# Mutating a minibinder against tick salivary cystatin-L2

A leucine in a loop, flanked by asparagine and glutamine, marks this site on salivary cystatin-L2 from Ixodes scapularis. All structures and binding effects here are computed by a structure prediction model, not measured.

Target sequence: ELALRGGYRERSNQDDPEYLELAHYATSTWSAQQPGKTHFDTVVEVLKVETQTVAGTNYRLTLKVAESTCELTSTYNKDTCQANANAAQRTCTTVIYRNLQGEKSISSFECAAA

Starting binder: MSEELEKKLDIIEERLEDVSEWAREMAKENGLSDETKERLEEIAADFARRRASIVEEYEDDEDKAADLVIEAIEELRRQLEEAFNQ

Here is the predicted structure of the unmutated complex.
Amino acid sequence: ELALRGGYRERSNQDDPEYLELAHYATSTWSAQQPGKTHFDTVVEVLKVETQTVAGTNYRLTLKVAESTCELTSTYNKDTCQANANAAQRTCTTVIYRNLQGEKSISSFECAAA
Amino acid sequence: MSEELEKKLDIIEERLEDVSEWAREMAKENGLSDETKERLEEIAADFARRRASIVEEYEDDEDKAADLVIEAIEELRRQLEEAFNQ
Repeated sequence: ELALRGGYRERSNQDDPEYLELAHYATSTWSAQQPGKTHFDTVVEVLKVETQTVAGTNYRLTLKVAESTCELTSTYNKDTCQANANAAQRTCTTVIYRNLQGEKSISSFECAAA
Repeated sequence: MSEELEKKLDIIEERLEDVSEWAREMAKENGLSDETKERLEEIAADFARRRASIVEEYEDDEDKAADLVIEAIEELRRQLEEAFNQ
């Protein structure tokens, strides 16, 4: 796919801390907004990272997510909010925009059924 | 054949990354008014529209499209410099 058309490019350095931070940002934030949730979701695994360079950057992340041990009444922390041992895992795709000022926003978050 | 085009595509990505990094540093150093934040968003949106228009219009001439996108990136940088100096 030609980068000139503004298509997404898959990144080979998927362990980069920036991508993991974005994954946790999107997963915790989106889950907190979902009706009926009592706990944050957390990232089990980053399956794919794609980026699209615009004026700013779009990140399209494919993730395995699961319910965490952290209640929504607490503060999410990626290092302590572990996935519940028996929680069903789901594959989700999220698009995060980081503007020229570095501010993040979630453009979309969709999950397949477990 | 596509080696020249590949180099131009690399330049495009590199310069957009450079502009984004530079803008982030400028925003961090200066603190931004709401007016300036709105201007930056407008400039980013205008660039996105210009890039899409170029790619669509020059669908059959990718080499020319790449040249025009490079020019658009230079204008993007100029507009951002102007906005930060308001």

The binder has 86 residues in three helices and starts as the running best. It spans the target's Leu100 loop, Thr53 region and N-terminal segment.

## Arg51→Tyr, Val55→Ser, Glu62→Asp

Problem: What do Arg51→Tyr and Val55→Ser in helix 2 do alongside Glu62→Asp in helix 3?

Solution: They are expected to reduce affinity. Arg51 hydrogen-bonds to the backbone of target Ala3 and Thr53, Val55 rests against target Leu4 and Arg5, and Glu62 grazes that leucine. The mutant cannot be placed reliably, and no single mutation can be blamed.

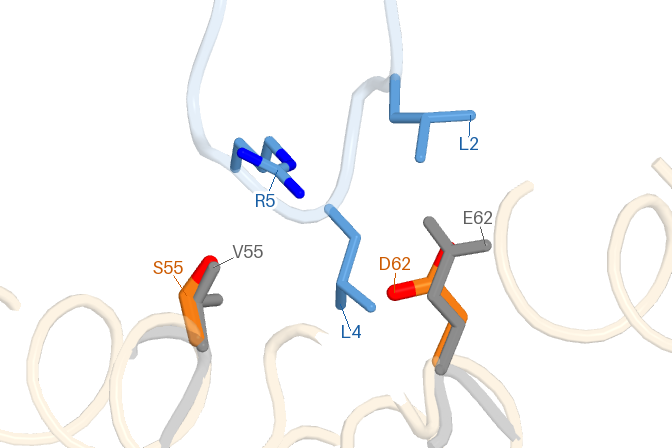
Glu62→Asp and Val55→Ser overlaid on the earlier pose, with old side chains gray, new ones orange, and target Leu2, Leu4 and Arg5 blue. Dashes in these pictures mark polar contacts in a single prediction; only those that persist from model to model count as bonds in the text.

## Glu17→Asp

Problem: Does shortening an acid in helix 1 with Glu17→Asp matter?

Solution: The mutant is a poorer predicted binder. Glu17 only brushes target Thr53, and the mutant's placement is uncertain, so the contacts leave this unexplained.

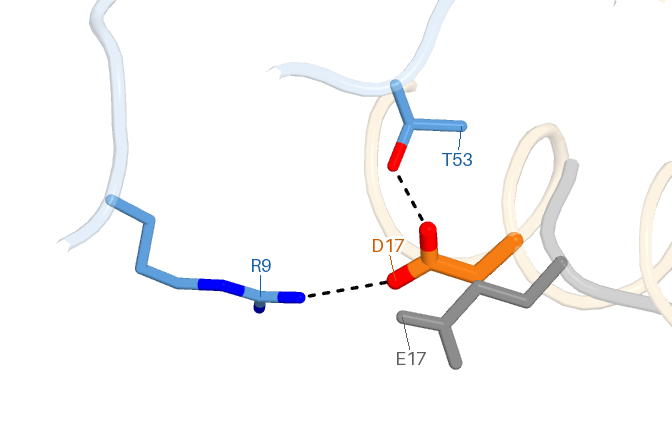
Glu17→Asp with target Arg9 and Thr53.

## Glu17→Phe, Leu40→Ile, Leu80→Pro

Problem: How do Glu17→Phe, Leu40→Ile and Leu80→Pro, one per helix, fare?

Solution: By the model, binding becomes far less likely. The original residues touch target Thr53 (lightly), Gln101 and Leu100, respectively, while the mutant finds no dependable position. Proline may disrupt helix 3, though its effect is not isolated.

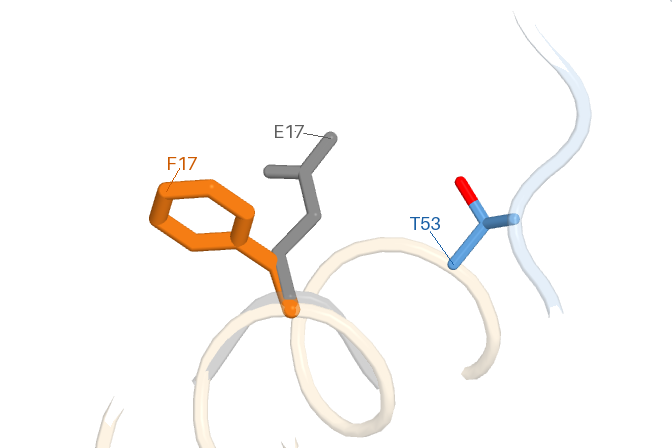
Glu17→Phe overlaid on the earlier pose, with target Thr53.

## Ser20→Val

Problem: What follows from Ser20→Val in helix 1?

Solution: It is expected to enhance affinity and joins the running best. Serine skims target Val54, Gly56 and Leu100, whereas valine packs against target Thr53, Ala55, Gly56 and Leu100, probably filling this largely nonpolar patch better. Binder Arg24 also gains hydrogen bonds to target Thr57 and the backbone of Arg98 and Asn99.

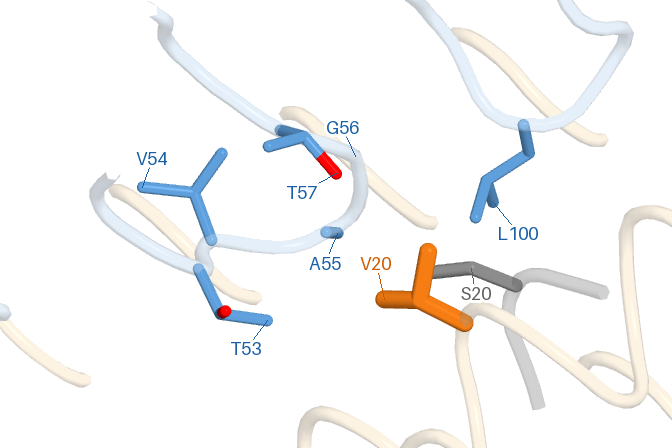
Ser20→Val with target Thr53 through Thr57 and Leu100.

## Arg24→Tyr, Phe47→Val, Glu62→Ser

Problem: What happens with Arg24→Tyr, Phe47→Val and Glu62→Ser, one in each helix?

Solution: Predicted binding falls sharply. Tyr24 keeps much of arginine's hydrogen bonding, but Val47 and Ser62 give up packing on target Ala55 and Leu4, respectively. Binder Val20 also loses target Ala55. These losses may outweigh a new salt bridge from binder Glu17 to target Arg11.

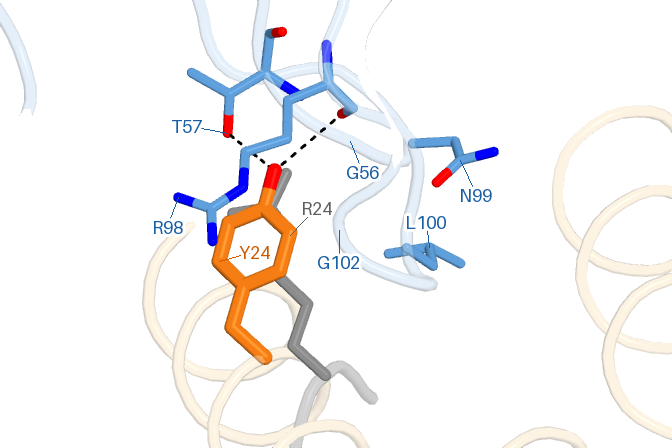
Arg24→Tyr with target Thr57, Arg98, Leu100 and Gly102.

## Glu13→Tyr, Val20→Phe, Ala27→Leu

Problem: How does helix 1 take Glu13→Tyr, Val20→Phe and Ala27→Leu?

Solution: This is a far poorer predicted binder, with no trustworthy pose. Tyrosine cannot keep Glu13's salt bridge to target Arg9, and phenylalanine may overfill valine's patch. Ala27 offers only glancing contact with target Leu100 and Gln101 beforehand.

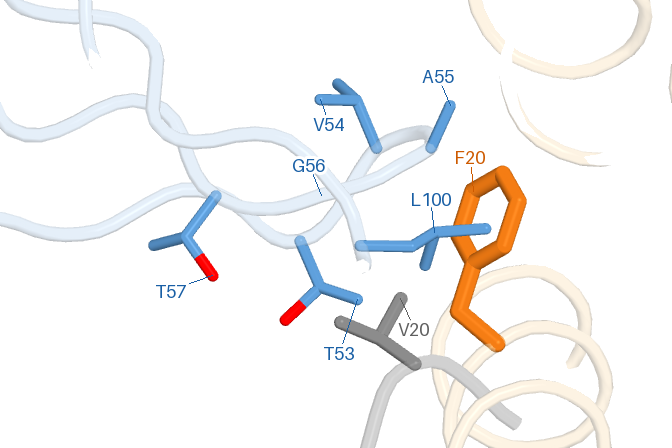
Val20→Phe with target Thr53 through Thr57 and Leu100.

## Leu9→Phe, Ala27→Trp, Glu59→Gln

Problem: What about Leu9→Phe and Ala27→Trp in helix 1, plus Glu59→Gln in a loop?

Solution: The set is predicted to be very harmful, leaving the pose unresolved. Leu9 lies against target Ala3 and Leu4, and Ala27 beside the target's Leu100 loop, so large rings might crowd either spot. Glu59 has no lasting contact to lose.

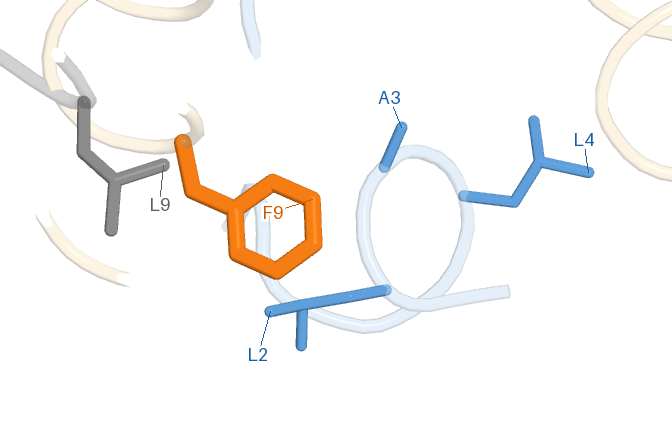
Leu9→Phe with target Leu2, Ala3 and Leu4.

## Ala23→Ser, Arg24→Tyr, Arg51→Leu

Problem: Where do Ala23→Ser and Arg24→Tyr in helix 1 lead, with Arg51→Leu in helix 2?

Solution: They give a better predicted binder, the new running best. Ser23 replaces packing on target Leu100 with a hydrogen bond to its backbone. Tyr24, like arginine, bonds to target Thr57 and the Arg98 backbone. It trades the target's Asn99 backbone for that of Thr57 and adds packing on Gly102.

Leu51 drops a bond to the target's Thr53 backbone, and binder Val20 loses target Ala55 and Leu100. The new bonds plausibly compensate. Tyr24 makes the same contacts in the much poorer earlier mutant, so its companions appear to matter.

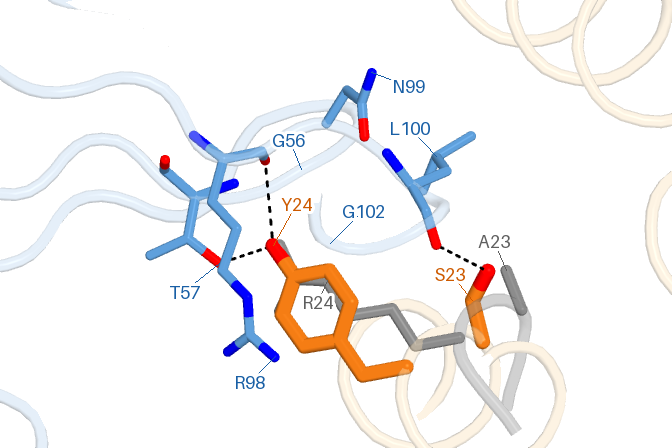
Arg24→Tyr and Ala23→Ser with target Thr57, Arg98, Leu100 and Gly102.

## Glu41→Asp, Ala48→Thr, Val55→Ile

Problem: What do Glu41→Asp, Ala48→Thr and Val55→Ile do along helix 2?

Solution: Together they are predicted to be helpful, and all enter the running best. Glu41 sits near the like charge of target Glu103, while the shorter Asp41 hydrogen-bonds to target Gln101. Previously disengaged positions now reach the target, Thr48 grazing its Ala55 and Ile55 meeting its Glu1. Binder Ala44 gains packing on target Leu100. The benefit may be shared.

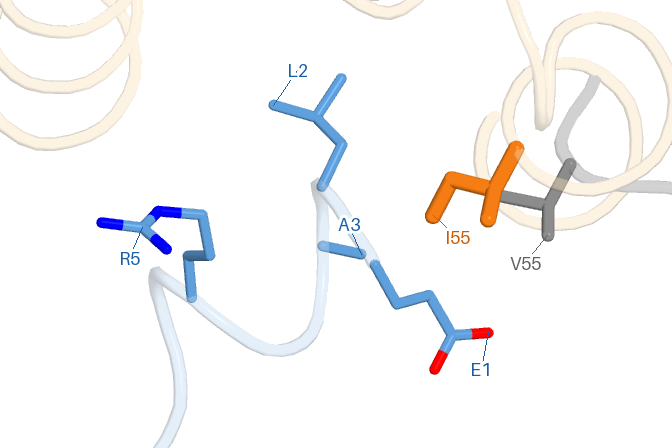
Val55→Ile with target Glu1, Leu2, Ala3 and Arg5.

## Tyr24→Leu, Glu62→Gln, Leu80→Ile

Problem: How does Tyr24→Leu combine with Glu62→Gln and Leu80→Ile?

Solution: Predicted affinity hardly moves, so the running best stays. Leu24 retains only packing on target Arg98, Gln62 loses a faint touch on target Glu1, and Ile80 still meets target Leu100. New contacts, including a salt bridge from binder Asp10 to target Arg5, may offset tyrosine's lost hydrogen bonds.

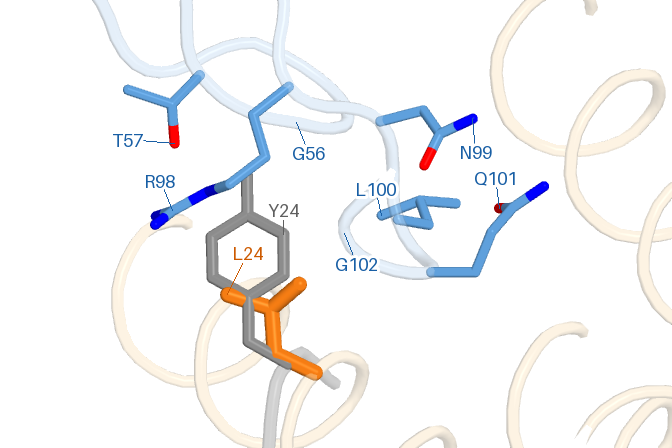
Tyr24→Leu with target Thr57, Arg98 and Leu100.

## Glu13→Trp, Lys37→Tyr, Ala44→Tyr

Problem: What comes of Glu13→Trp in helix 1 with Lys37→Tyr and Ala44→Tyr in helix 2?

Solution: The model finds binding far less likely and settles on no pose. Aromatics cannot preserve the salt bridges from Glu13 to target Arg9 and Lys37 to target Glu103. Tyrosine may also be too large where Ala44 meets target Leu100.

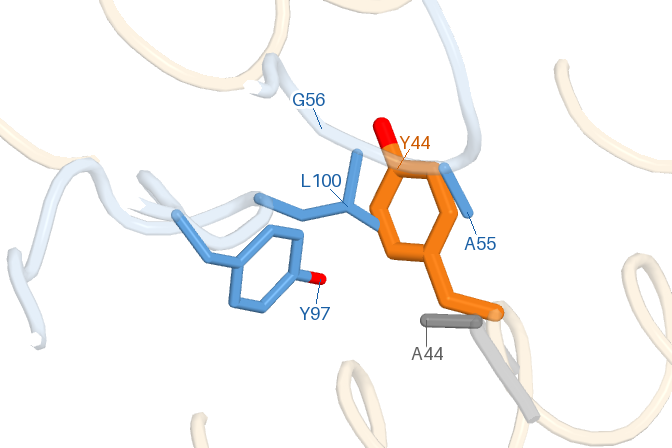
Ala44→Tyr overlaid on the earlier pose, with target Ala55, Gly56, Tyr97 and Leu100.

## Asp41→Glu

Problem: Does the reversal Asp41→Glu matter alone?

Solution: It is predicted to be harmless, but is not kept. The bond to target Gln101 gives way to proximity to target Glu103, suggesting that Asp41 alone does not explain the earlier gain.

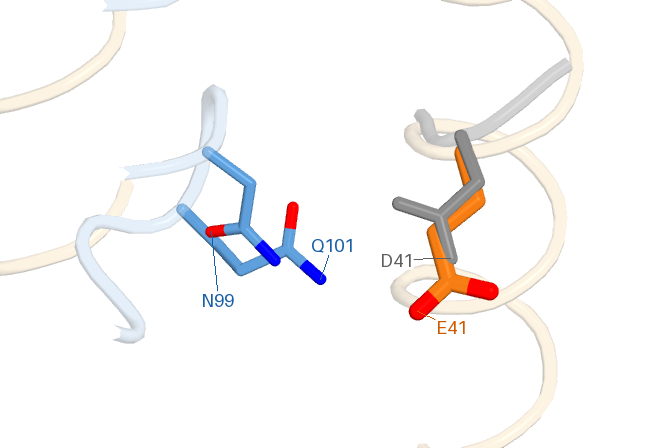
Asp41→Glu with target Asn99 and Gln101.

## Asp10→Glu, Asp41→Glu, Ile55→Glu

Problem: What if Asp10→Glu in helix 1 accompanies Asp41→Glu and Ile55→Glu?

Solution: Expected affinity is similar, and the running best stands. Position 10 stays off the target, Glu41 again nears target Glu103, and Glu55 exchanges packing on target Glu1 for a brush with Ala3. These contacts seem dispensable.

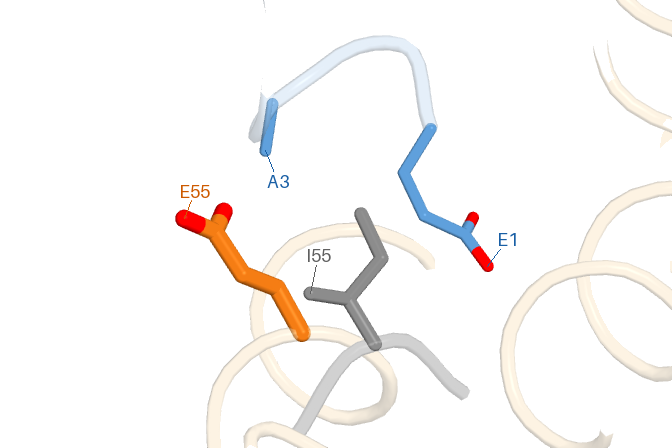
Ile55→Glu with target Glu1 and Ala3.

## Val69→Ile

Problem: What does Val69→Ile do in helix 3?

Solution: Predicted binding stays level, and valine remains. The longer isoleucine reaches target Leu4 where valine has no stable contact, but this packing apparently adds little.

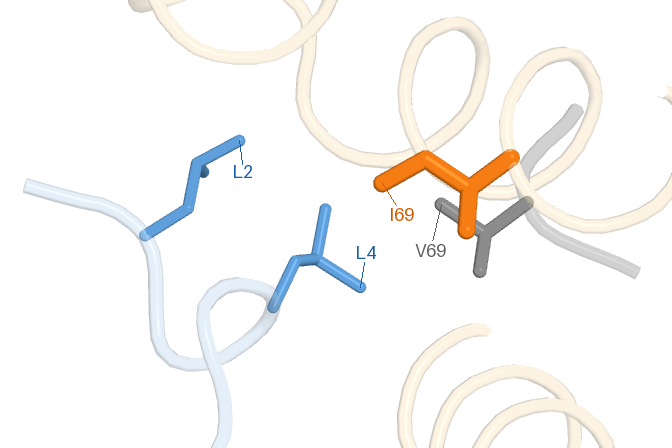
Val69→Ile with target Leu2 and Leu4.

## Glu17→Asp in a new background

Problem: How does Glu17→Asp behave in the present running best?

Solution: This time it is predicted to be harmless, though not adopted. Packing on target Thr53 becomes a hydrogen bond, and a salt bridge forms with target Arg9. The mutation's effect seems to depend on the surrounding interface.

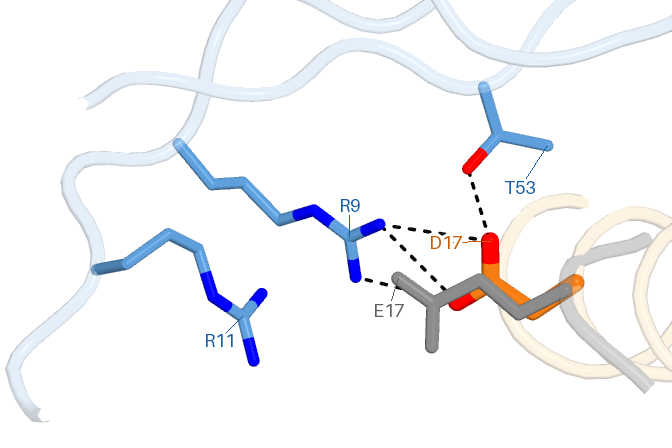
Glu17→Asp with target Arg9, Arg11 and Thr53.

## Lys37→Val

Problem: What is the effect of Lys37→Val in helix 2?

Solution: Modelled affinity is about the same, and lysine stays. A backbone hydrogen bond with target Gln101 and the salt bridge to target Glu103 shrink to a light touch on that glutamine. Salt bridges exposed to water often contribute little, which may apply here.

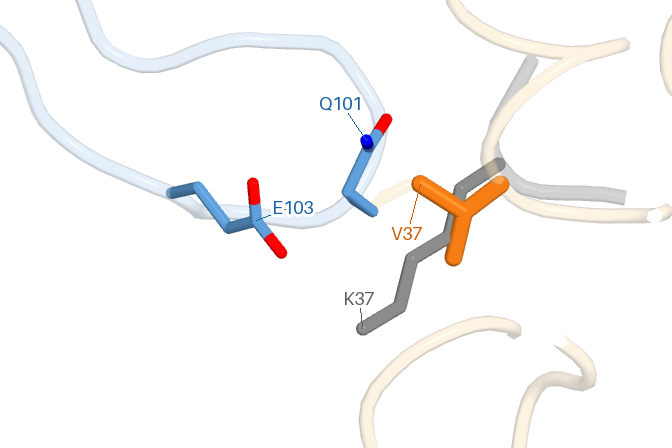
Lys37→Val with target Gln101 and Glu103.

## Leu40→Gln

Problem: How does Leu40→Gln in helix 2 fare?

Solution: It is expected to reduce affinity. Glutamine keeps leucine's packing on target Gln101 and adds a hydrogen bond, and binder Leu32 gains contact there too. However, binder Ala44 loses target Leu100. A nonpolar side chain probably supports this region better, since burying an amide means stripping its water.

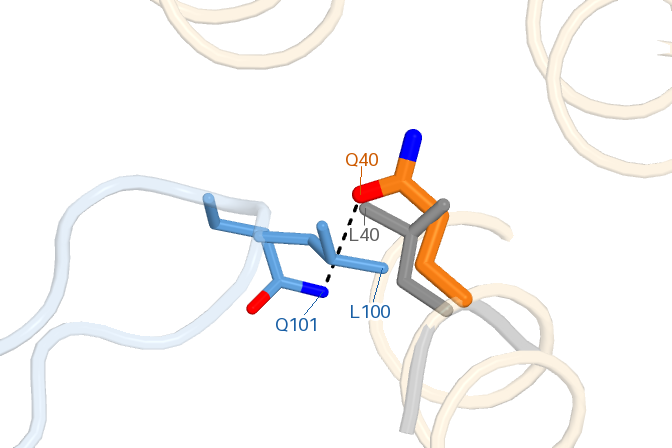
Leu40→Gln with target Leu100 and Gln101.

## Ala65→Gly

Problem: Does Ala65→Gly in helix 3 make a difference?

Solution: No real change in binding is predicted, and alanine stays. Neither residue holds a target contact, and new packing between binder Ile55 and target Leu2 brings no evident benefit.

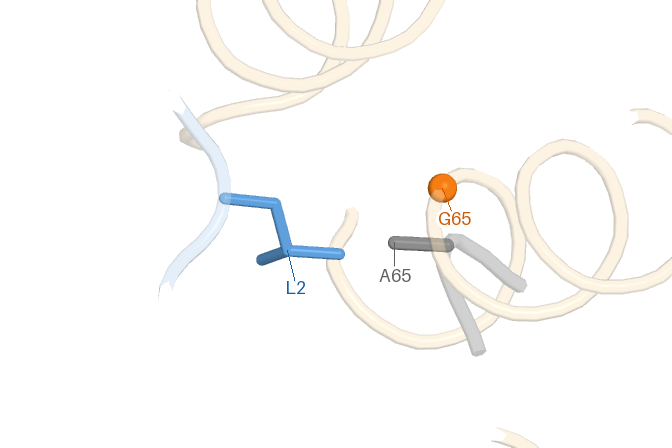
Ala65→Gly with target Leu2.

## The overall best and what the target wants

The overall best carries Ser20→Val, Ala23→Ser, Arg24→Tyr, Glu41→Asp, Ala48→Thr, Arg51→Leu and Val55→Ile. It is a far better predicted binder than the start, with a confidently modelled interface.

Final binder: MSEELEKKLDIIEERLEDVVEWSYEMAKENGLSDETKERLDEIAADFTRRLASIIEEYEDDEDKAADLVIEAIEELRRQLEEAFNQ

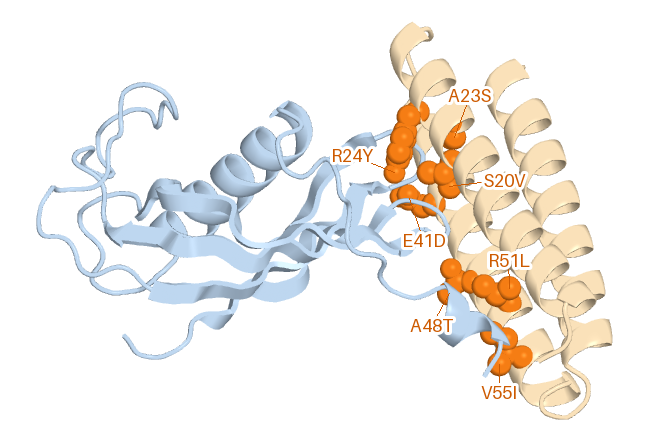
The final complex, with the target pale blue, the binder pale orange and changed side chains as orange spheres.

The predictions favor close packing around the target's Leu100 loop and its Thr53 to Thr57 stretch. On the binder, that means compact, nonpolar valine at 20 and leucine at 40, each supported by a single mutation, alongside Leu16, small Ala27 and Ala44, and an aliphatic residue at 80. Binder Ser23 and Tyr24 supply hydrogen bonds to the target backbone, although leucine at 24 is tolerated in one combination.

Binder Glu13 pairs with target Arg9, but is never tested alone. Lys37's salt bridge, the choice of acid at 41 and extra packing on the target's N-terminus appear to matter little. The predictions disfavor glutamine at 40 and, on evidence from combined mutations only, proline in helix 3, bulky aromatics at 13, 20, 27 or 44, and trimming Phe47 and Glu62 together.